The target was a BFN domain-containing protein, or possibly one domain of it. Its site comprised several strands, a neighbouring helix and loop, and a partly helical C-terminal segment.

Target sequence: MSLRQMSIQGLHRCRKACKTALILDSSAGWKLWIALTREEAHRIASELQIESNRPACRCHANSLYALIEGLLSPGGIGITSVILDASGGDMVVATVKMQTGALDTAATCHTADALALAIRLRVPVFATETLAKLVEAKDAGRRQDPLPADAETASWLDKIKPADFAQ

Starting 65-residue minibinder: GPKEVYKEILEEAESVYITADLLGESEEEIEKIVNKKLNEKFKEYGMKKKVQKTMRRLILRYLRQ

Structure prediction before any mutation:
Amino acid sequence: MSLRQMSIQGLHRCRKACKTALILDSSAGWKLWIALTREEAHRIASELQIESNRPACRCHANSLYALIEGLLSPGGIGITSVILDASGGDMVVATVKMQTGALDTAATCHTADALALAIRLRVPVFATETLAKLVEAKDAGRRQDPLPADAETASWLDKIKPADFAQ
Amino acid sequence: GPKEVYKEILEEAESVYITADLLGESEEEIEKIVNKKLNEKFKEYGMKKKVQKTMRRLILRYLRQ
């Protein structure tokens, strides 16, 4: 099975759809957009560290993810990775891979919760080859998406020279 | 190029903006948090002050829409 490593880029809002999504970047340059409900987005937000010195919110410290984290070591359980795969109807499904002693196990999990755990526990996230191929096909059709900029911003960017980024 | 740098900085600023908003921060605090991220990115790229001023204004306007 050929897995593609993913990194979590961050939260974004599709302004036309009024939806929040978590974006993951692949090493190959394509992006995976995971649509989130408001509640899922809040849970993801609670796991993201937007700055190193920001006080932890109470939701982060008392979340179900904190309870799960606290149970892993005493239970002899290691979460090793999260695998994202395609399902029928263009859905993304998640599997949490675990190791208990010598036993390798896996459990399906709601995608947002699996990703929240991956952020908290700093475990790698992978996409299956099947999912990668589906997303690559969709991304190729969208490769002409405009820069998220109004006319003033676009005009200004056309005038900037590389030297303007160095002292 | 400049467009790629703008896109990267906007993406990181947007993530911070949305995250802080979802966690219930006031607009004043959100702006402080976003500006901290912007300053980190401006330093990373060694941007001239004139470019920083314009880019900050354009990004914050975009995020507030």
């Amino acid at each position: 099975m050929s897995l593609r490593q993913m990194s979590i880029q961050g939260l974004h809002r599709c302004r036309k759809a009024c939806k929040t999504a978590l974006i993951l970047d692949s090493s190959a340059g394509w992006k995976l957009w995971i649509a989130l409900t408001r509640e899922e987005a809040h849970r993801i937000a609670s796991e993201l560290q937007i700055e190193s010195n920001r006080p932890a919110c109470r939701c982060h410290a008392n979340s179900l993810y904190a309870l799960i984290e606290g149970l892993l070591s005493p239970g002899g359980i290691g979460i090793t990775s999260v695998i994202l795969d395609a399902s029928g109807g263009d859905m993304v499904v998640a599997t949490v891979k675990m190791q208990t002693g010598a036993l390798d196990t896996a459990a399906t999990c709601h995608t947002a919760d699996a990703l929240a755990l991956a952020i908290r526990l700093r475990v790698p996230v992978f996409a299956t080859e099947t999912l990668a191929k589906l997303v690559e096909a969709k991304d190729a059709g969208r490769r002409q998406d405009p820069l998220p900029a109004d006319a003033e911003t676009a005009s200004w960017l056309d005038k900037i020279k590389p030297a303007d980024f160095a002292q | 190029g400049p467009k790629e740098v703008y896109k990267e900085i906007l993406e990181e600023a947007e993530s911070v903006y949305i995250t802080a908003d979802l966690l219930g921060e006031s607009e004043e605090e959100i702006e402080k948090i976003v500006n901290k991220k912007l300053n980190e990115k401006f330093k990373e790229y060694g941007m001239k002050k004139k470019v920083q001023k314009t880019m900050r204004r354009l990004i914050l306007r975009y995020l507030r829409q």

Nothing was measured experimentally; all structures and effects on binding were computed. Each candidate was made from the best design so far, termed the parent sequence.

Candidate 1 changed the binder from E to L at position 14 and T to Y at position 19. Put simply, it was predicted to stick far less tightly. In the binder's first helix, L14 lost a hydrogen bond to target H12, while Y19 exchanged target I50 for R54. Either lost polarity or added bulk may have been responsible.

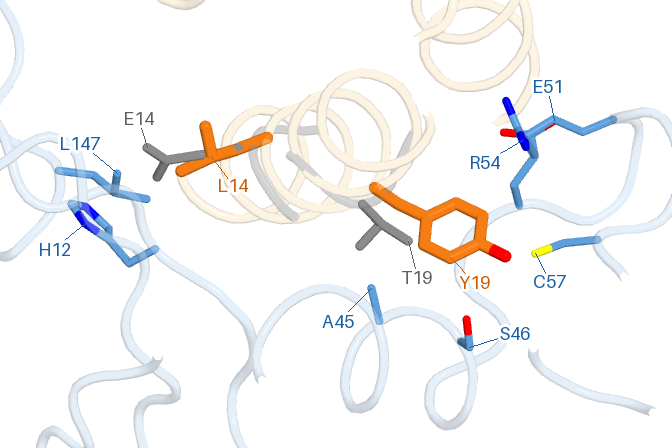
T to Y at position 19 and E to L at position 14 (old side chains gray, new orange), with target H12, A45 and R54 (blue). Here and below, any dashes link polar atoms that lie close in one sampled model; the text counts only contacts that most of the models share.

Candidate 2 carried I to D at position 18 and I to E at position 33. According to the prediction, it held the target less well. The isoleucines had packed against target L11 and I50, respectively. New salt bridges to target R15 and R54 apparently did not compensate for those hydrophobic contacts.

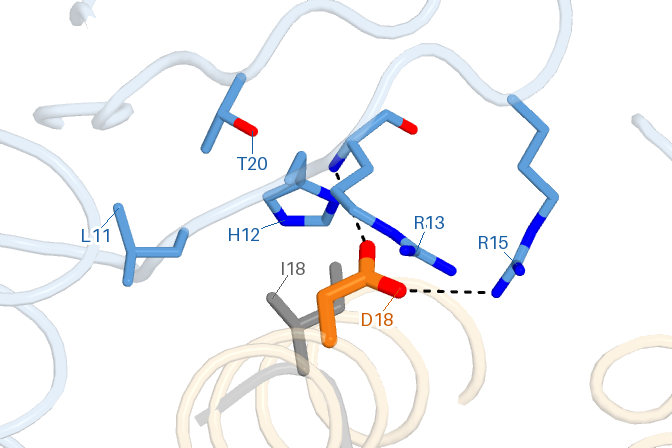
I to D at position 18, with target L11, R13 and R15.

Candidate 3, with E to D at position 11 and E to F at position 14, was expected to bind less tightly than the parent sequence. The binder's shorter D11 lost the salt bridge to target K31, and F14 touched target H12 without hydrogen bonding to it.

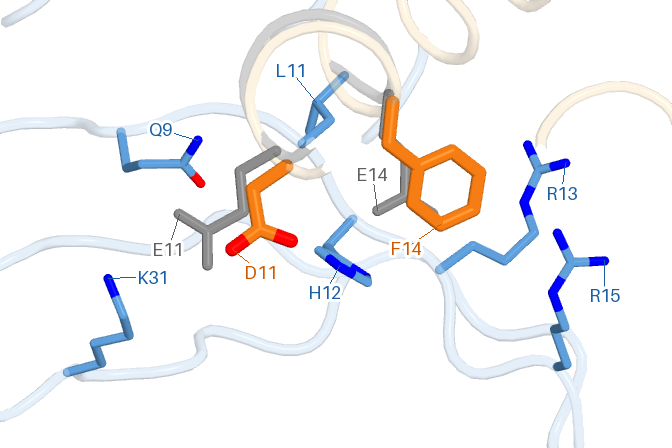
E to F at position 14 and E to D at position 11, with target H12 and K31.

Candidate 4, with L to W at position 23 and G to I at position 46, performed on par with the parent sequence in the prediction. Binder W23 left target S46 and reached I50 and S52, while loop residue I46 met target Q167. The added contacts brought no evident benefit, and neither mutation was kept.

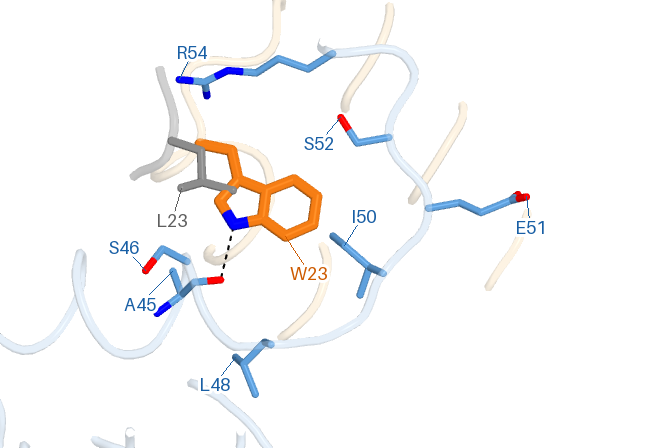
L to W at position 23, with target A45, I50 and S52.

Candidate 5 combined K to L at position 3, L to V at position 10, K to I at position 48 and R to K at position 57. It was predicted to stick much as before and was not retained. Salt bridges from binder positions 3 and 57 to target D158 and E152 disappeared, suggesting that they were dispensable or offset by gains elsewhere. Binder I48 preserved the backbone hydrogen bond to target D164.

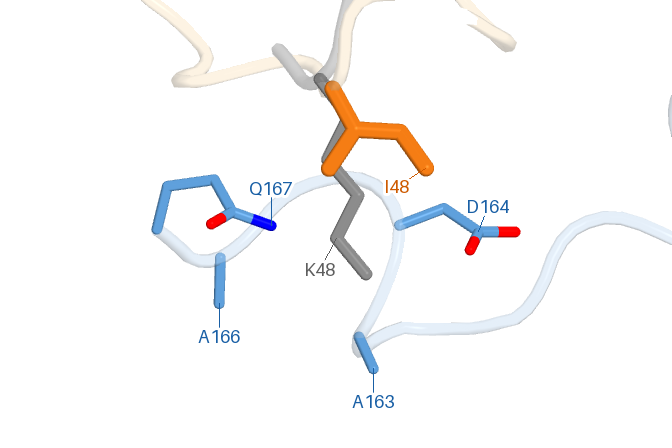
K to I at position 48, with target D164 and Q167.

Candidate 6 carried Y to F at position 6, E to R at position 11, L to S at position 23 and Y to F at position 62. Its predicted hold on the target weakened. Both phenylalanines preserved the tyrosines' packing, so likelier causes were the lost salt bridge to target K31 and the small serine's scant contact with target A45 and S46.

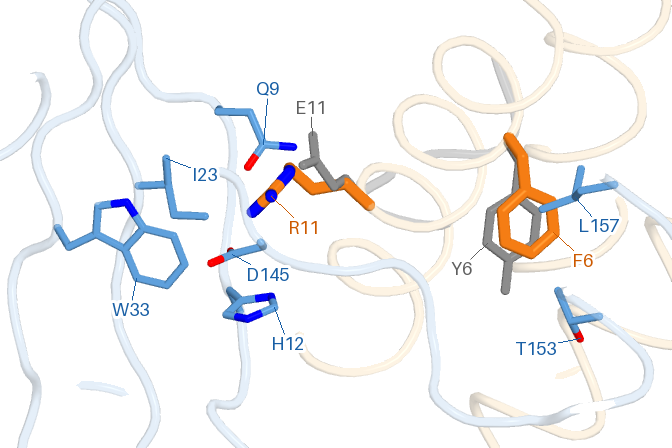
Y to F at position 6 and E to R at position 11, with target Q9, I23 and T153.

Candidate 7 introduced E to T at position 12, E to S at position 14, L to F at position 23 and G to Y at position 46. It was expected to bind less tightly. Binder S14 lacked the hydrogen bond to target H12, and binder L22 lost target A45, although the new rings added contacts. No single cause could be isolated.

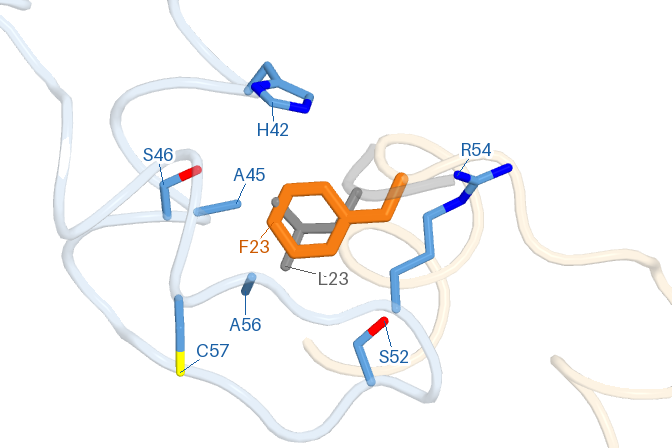
L to F at position 23, with target H42, A45 and S46.

Candidate 8, with D to Q at position 21 and L to V at position 22, roughly matched the parent sequence in computed performance and was set aside. Binder Q21 gained a hydrogen bond to target R13. V22 still covered target A41 and A45, suggesting that a smaller hydrophobic residue sufficed.

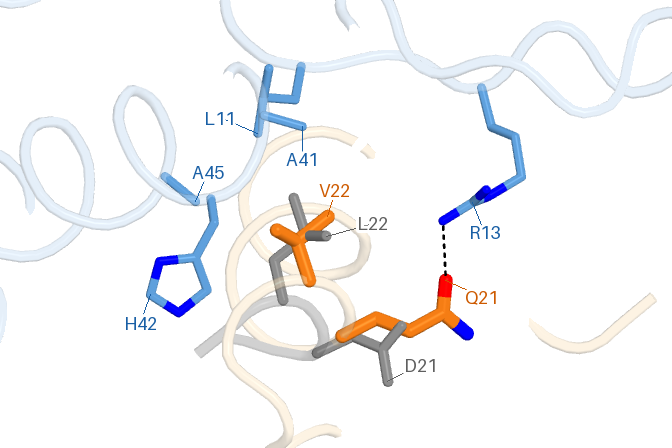
L to V at position 22 and D to Q at position 21, with target R13, A41 and A45.

Candidate 9 carried E to Y at position 14 and S to N at position 15. In short, predicted binding stayed about the same, and the parent sequence stood. Binder hydrogen bonds shifted from target H12 to the R13 backbone at position 14, and from the target's L11 backbone to that of Q9 at position 15, plausibly an even exchange.

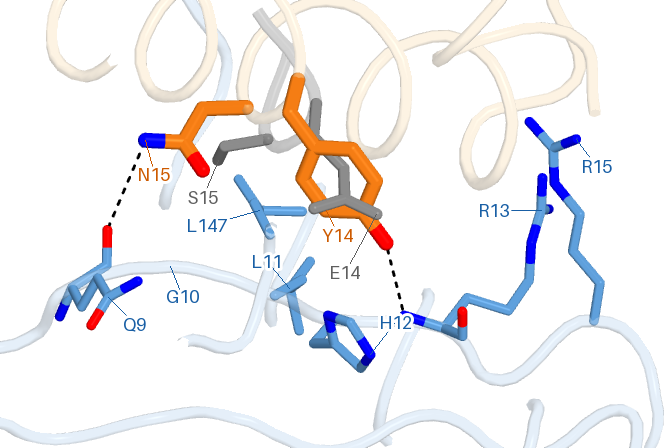
E to Y at position 14 and S to N at position 15, with target Q9, H12 and R13.

Candidate 10 combined L to K at position 10, E to Y at position 14, L to F at position 22 and L to Y at position 23. According to the prediction, it was far worse at holding the target. The leucines had contacted target P148, A41, A45 and S46, but the variant could not be placed reliably, leaving no new contacts to interpret.

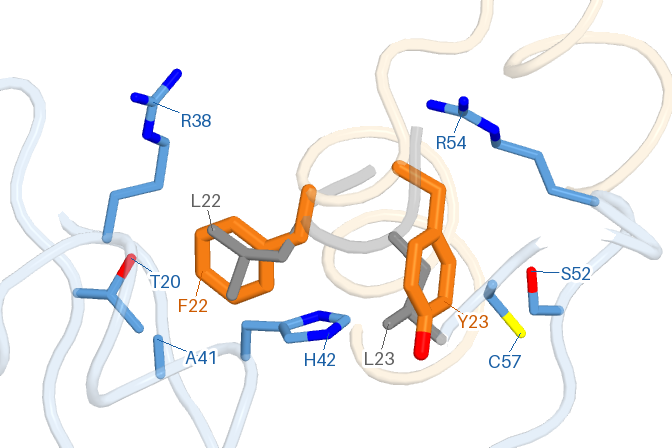
L to Y at position 23 and L to F at position 22, with target A41, H42 and R54.

Candidate 11 introduced E to Y at position 11, V to I at position 16, K to R at position 36 and K to F at position 48. It was expected to bind more tightly and became the parent sequence. Where binder K48 had contacted target D164, F48 lay along D164 to Q167 and paired its backbone with F165. Binder R36, in the second helix, gained a salt bridge to target E51, while Y11 traded the bridge to target K31 for packing against P148. The gain could not be assigned to one mutation.

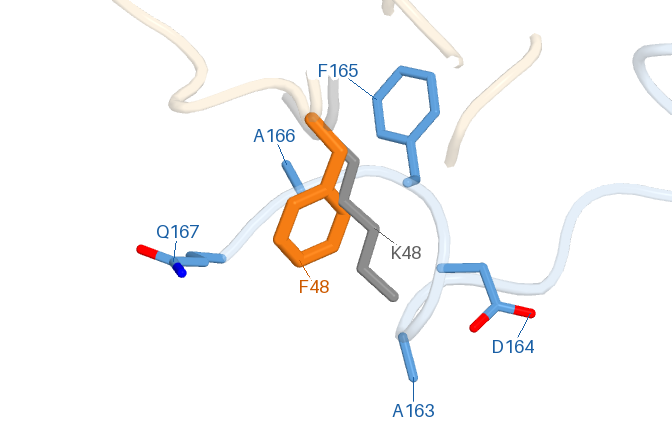
K to F at position 48, with target D164, F165, A166 and Q167.

Candidate 12 carried Y to E at position 6, L to M at position 10, I to L at position 18 and R to L at position 36. Its computed performance fell far below that of the new parent sequence. Binder L18 kept its partners, but E6 lost target L147 and T153, M10 lost target P148, and L36 could not pair with target E51. Glutamate probably suited the largely hydrophobic surface around binder position 6 poorly.

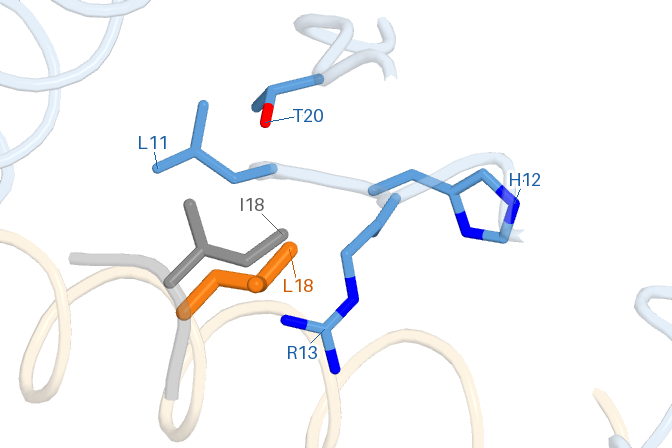
I to L at position 18, with target L11, H12 and R13.

Candidate 13, with E to D at position 29 and L to I at position 63, was predicted to stick about as before and was not kept. The shorter binder D29 lost a salt bridge to target R54 at little apparent cost, and position 63 remained peripheral.

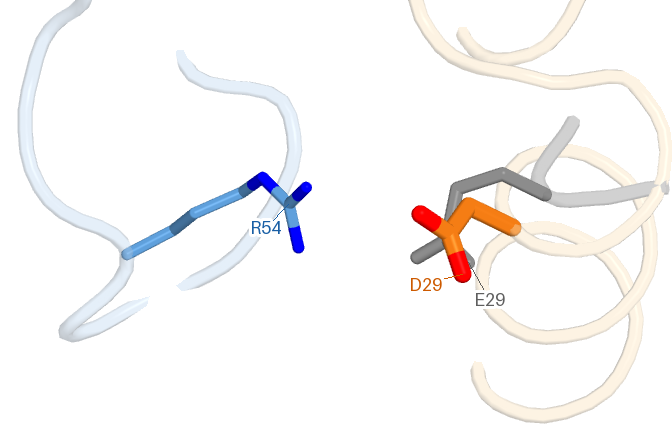
E to D at position 29, with target R54.

Candidate 14 carried S to L at position 15 and T to R at position 19. Its modelled hold on the target was far weaker. Binder L15 gained hydrophobic contacts but forfeited the hydrogen bond to the target's L11 backbone, and R19 lost target I50. Neighbouring contacts also disappeared, suggesting that the larger side chains unseated the first helix.

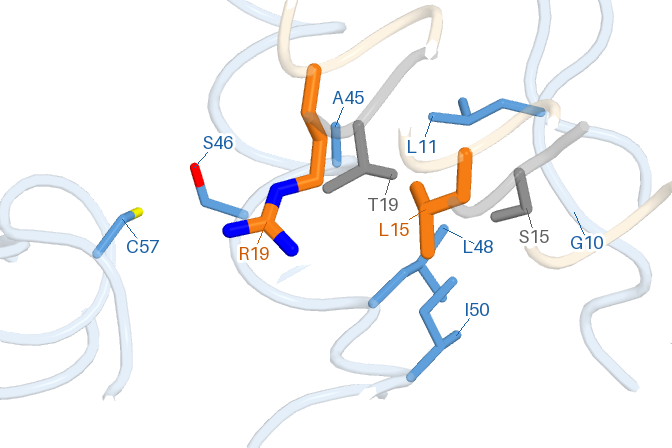
S to L at position 15 and T to R at position 19, with target L11, A45 and I50.

Candidate 15 combined I to F at position 9, I to F at position 18, T to Q at position 19 and R to K at position 36. It was expected to bind far less tightly. Binder F9 made no lasting contact and F18 added target T20, while Q19 exchanged target I50 for L48 and K36 lost the bridge to target E51. Enlarging position 19 was again a plausible cause.

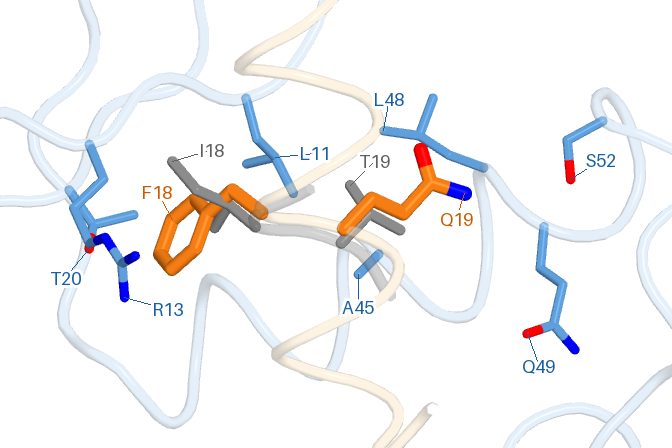
I to F at position 18 and T to Q at position 19, with target T20, A45 and L48.

Candidate 16, with E to S at position 14 and V to I at position 51, outperformed the parent sequence in the prediction and was retained. In the binder's third helix, I51 contacted target W156 and F165 as valine had, perhaps filling the space more fully. Binder S14 lost packing against target H12 and a salt bridge to R15 but, unlike in candidate 7, kept the H12 hydrogen bond. Binder Y6 also gained contacts with target P148 and A149. Neither mutation was tested alone.

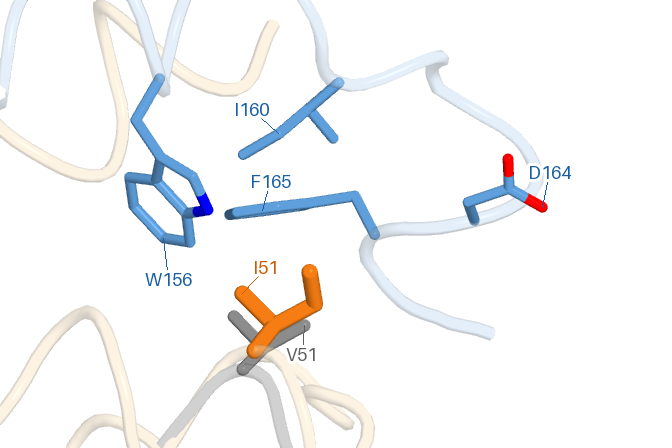
V to I at position 51, with target W156 and F165.

Candidate 16 was the best design overall and was predicted to bind far better than the start, from which it differed by Y11, S14, I16, R36, F48 and I51.

Final sequence: GPKEVYKEILYEASSIYITADLLGESEEEIEKIVNRKLNEKFKEYGMFKKIQKTMRRLILRYLRQ

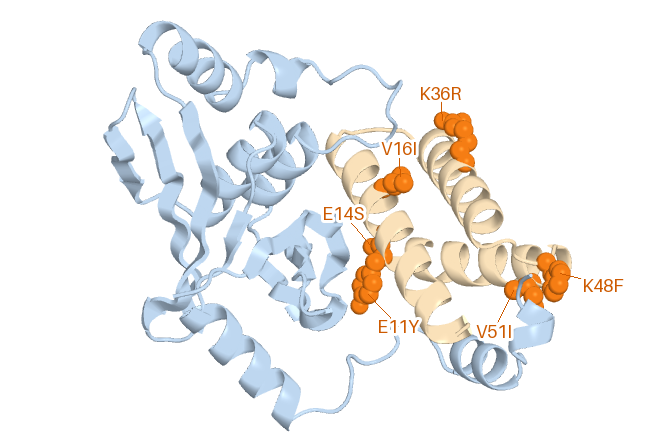
The final complex, with the target pale blue, the binder pale orange and side chains differing from the start as orange spheres.

The predictions favored a binder that covered the target's C-terminal segment with aromatic and aliphatic side chains: Y6 against target L147 to A149, F48 along the target's tail, and I51, M55 and L58 around target W156. Across the target's strands and adjacent helix, they favored aromatic binder Y11, hydrogen-bonding residues at positions 14 and 15, compact T19, and aliphatic residues at positions 18, 22, 23 and 33, although tryptophan was tolerated at 23. The salt bridge from binder R36 to target E51 accompanied both improvements, whereas those from positions 3, 29 and 57 appeared expendable. Because mutations always came in groups, these preferences remained inferences. The predictions argued against acidic replacements at binder positions 6, 18 and 33 and, most consistently, against a larger side chain at position 19.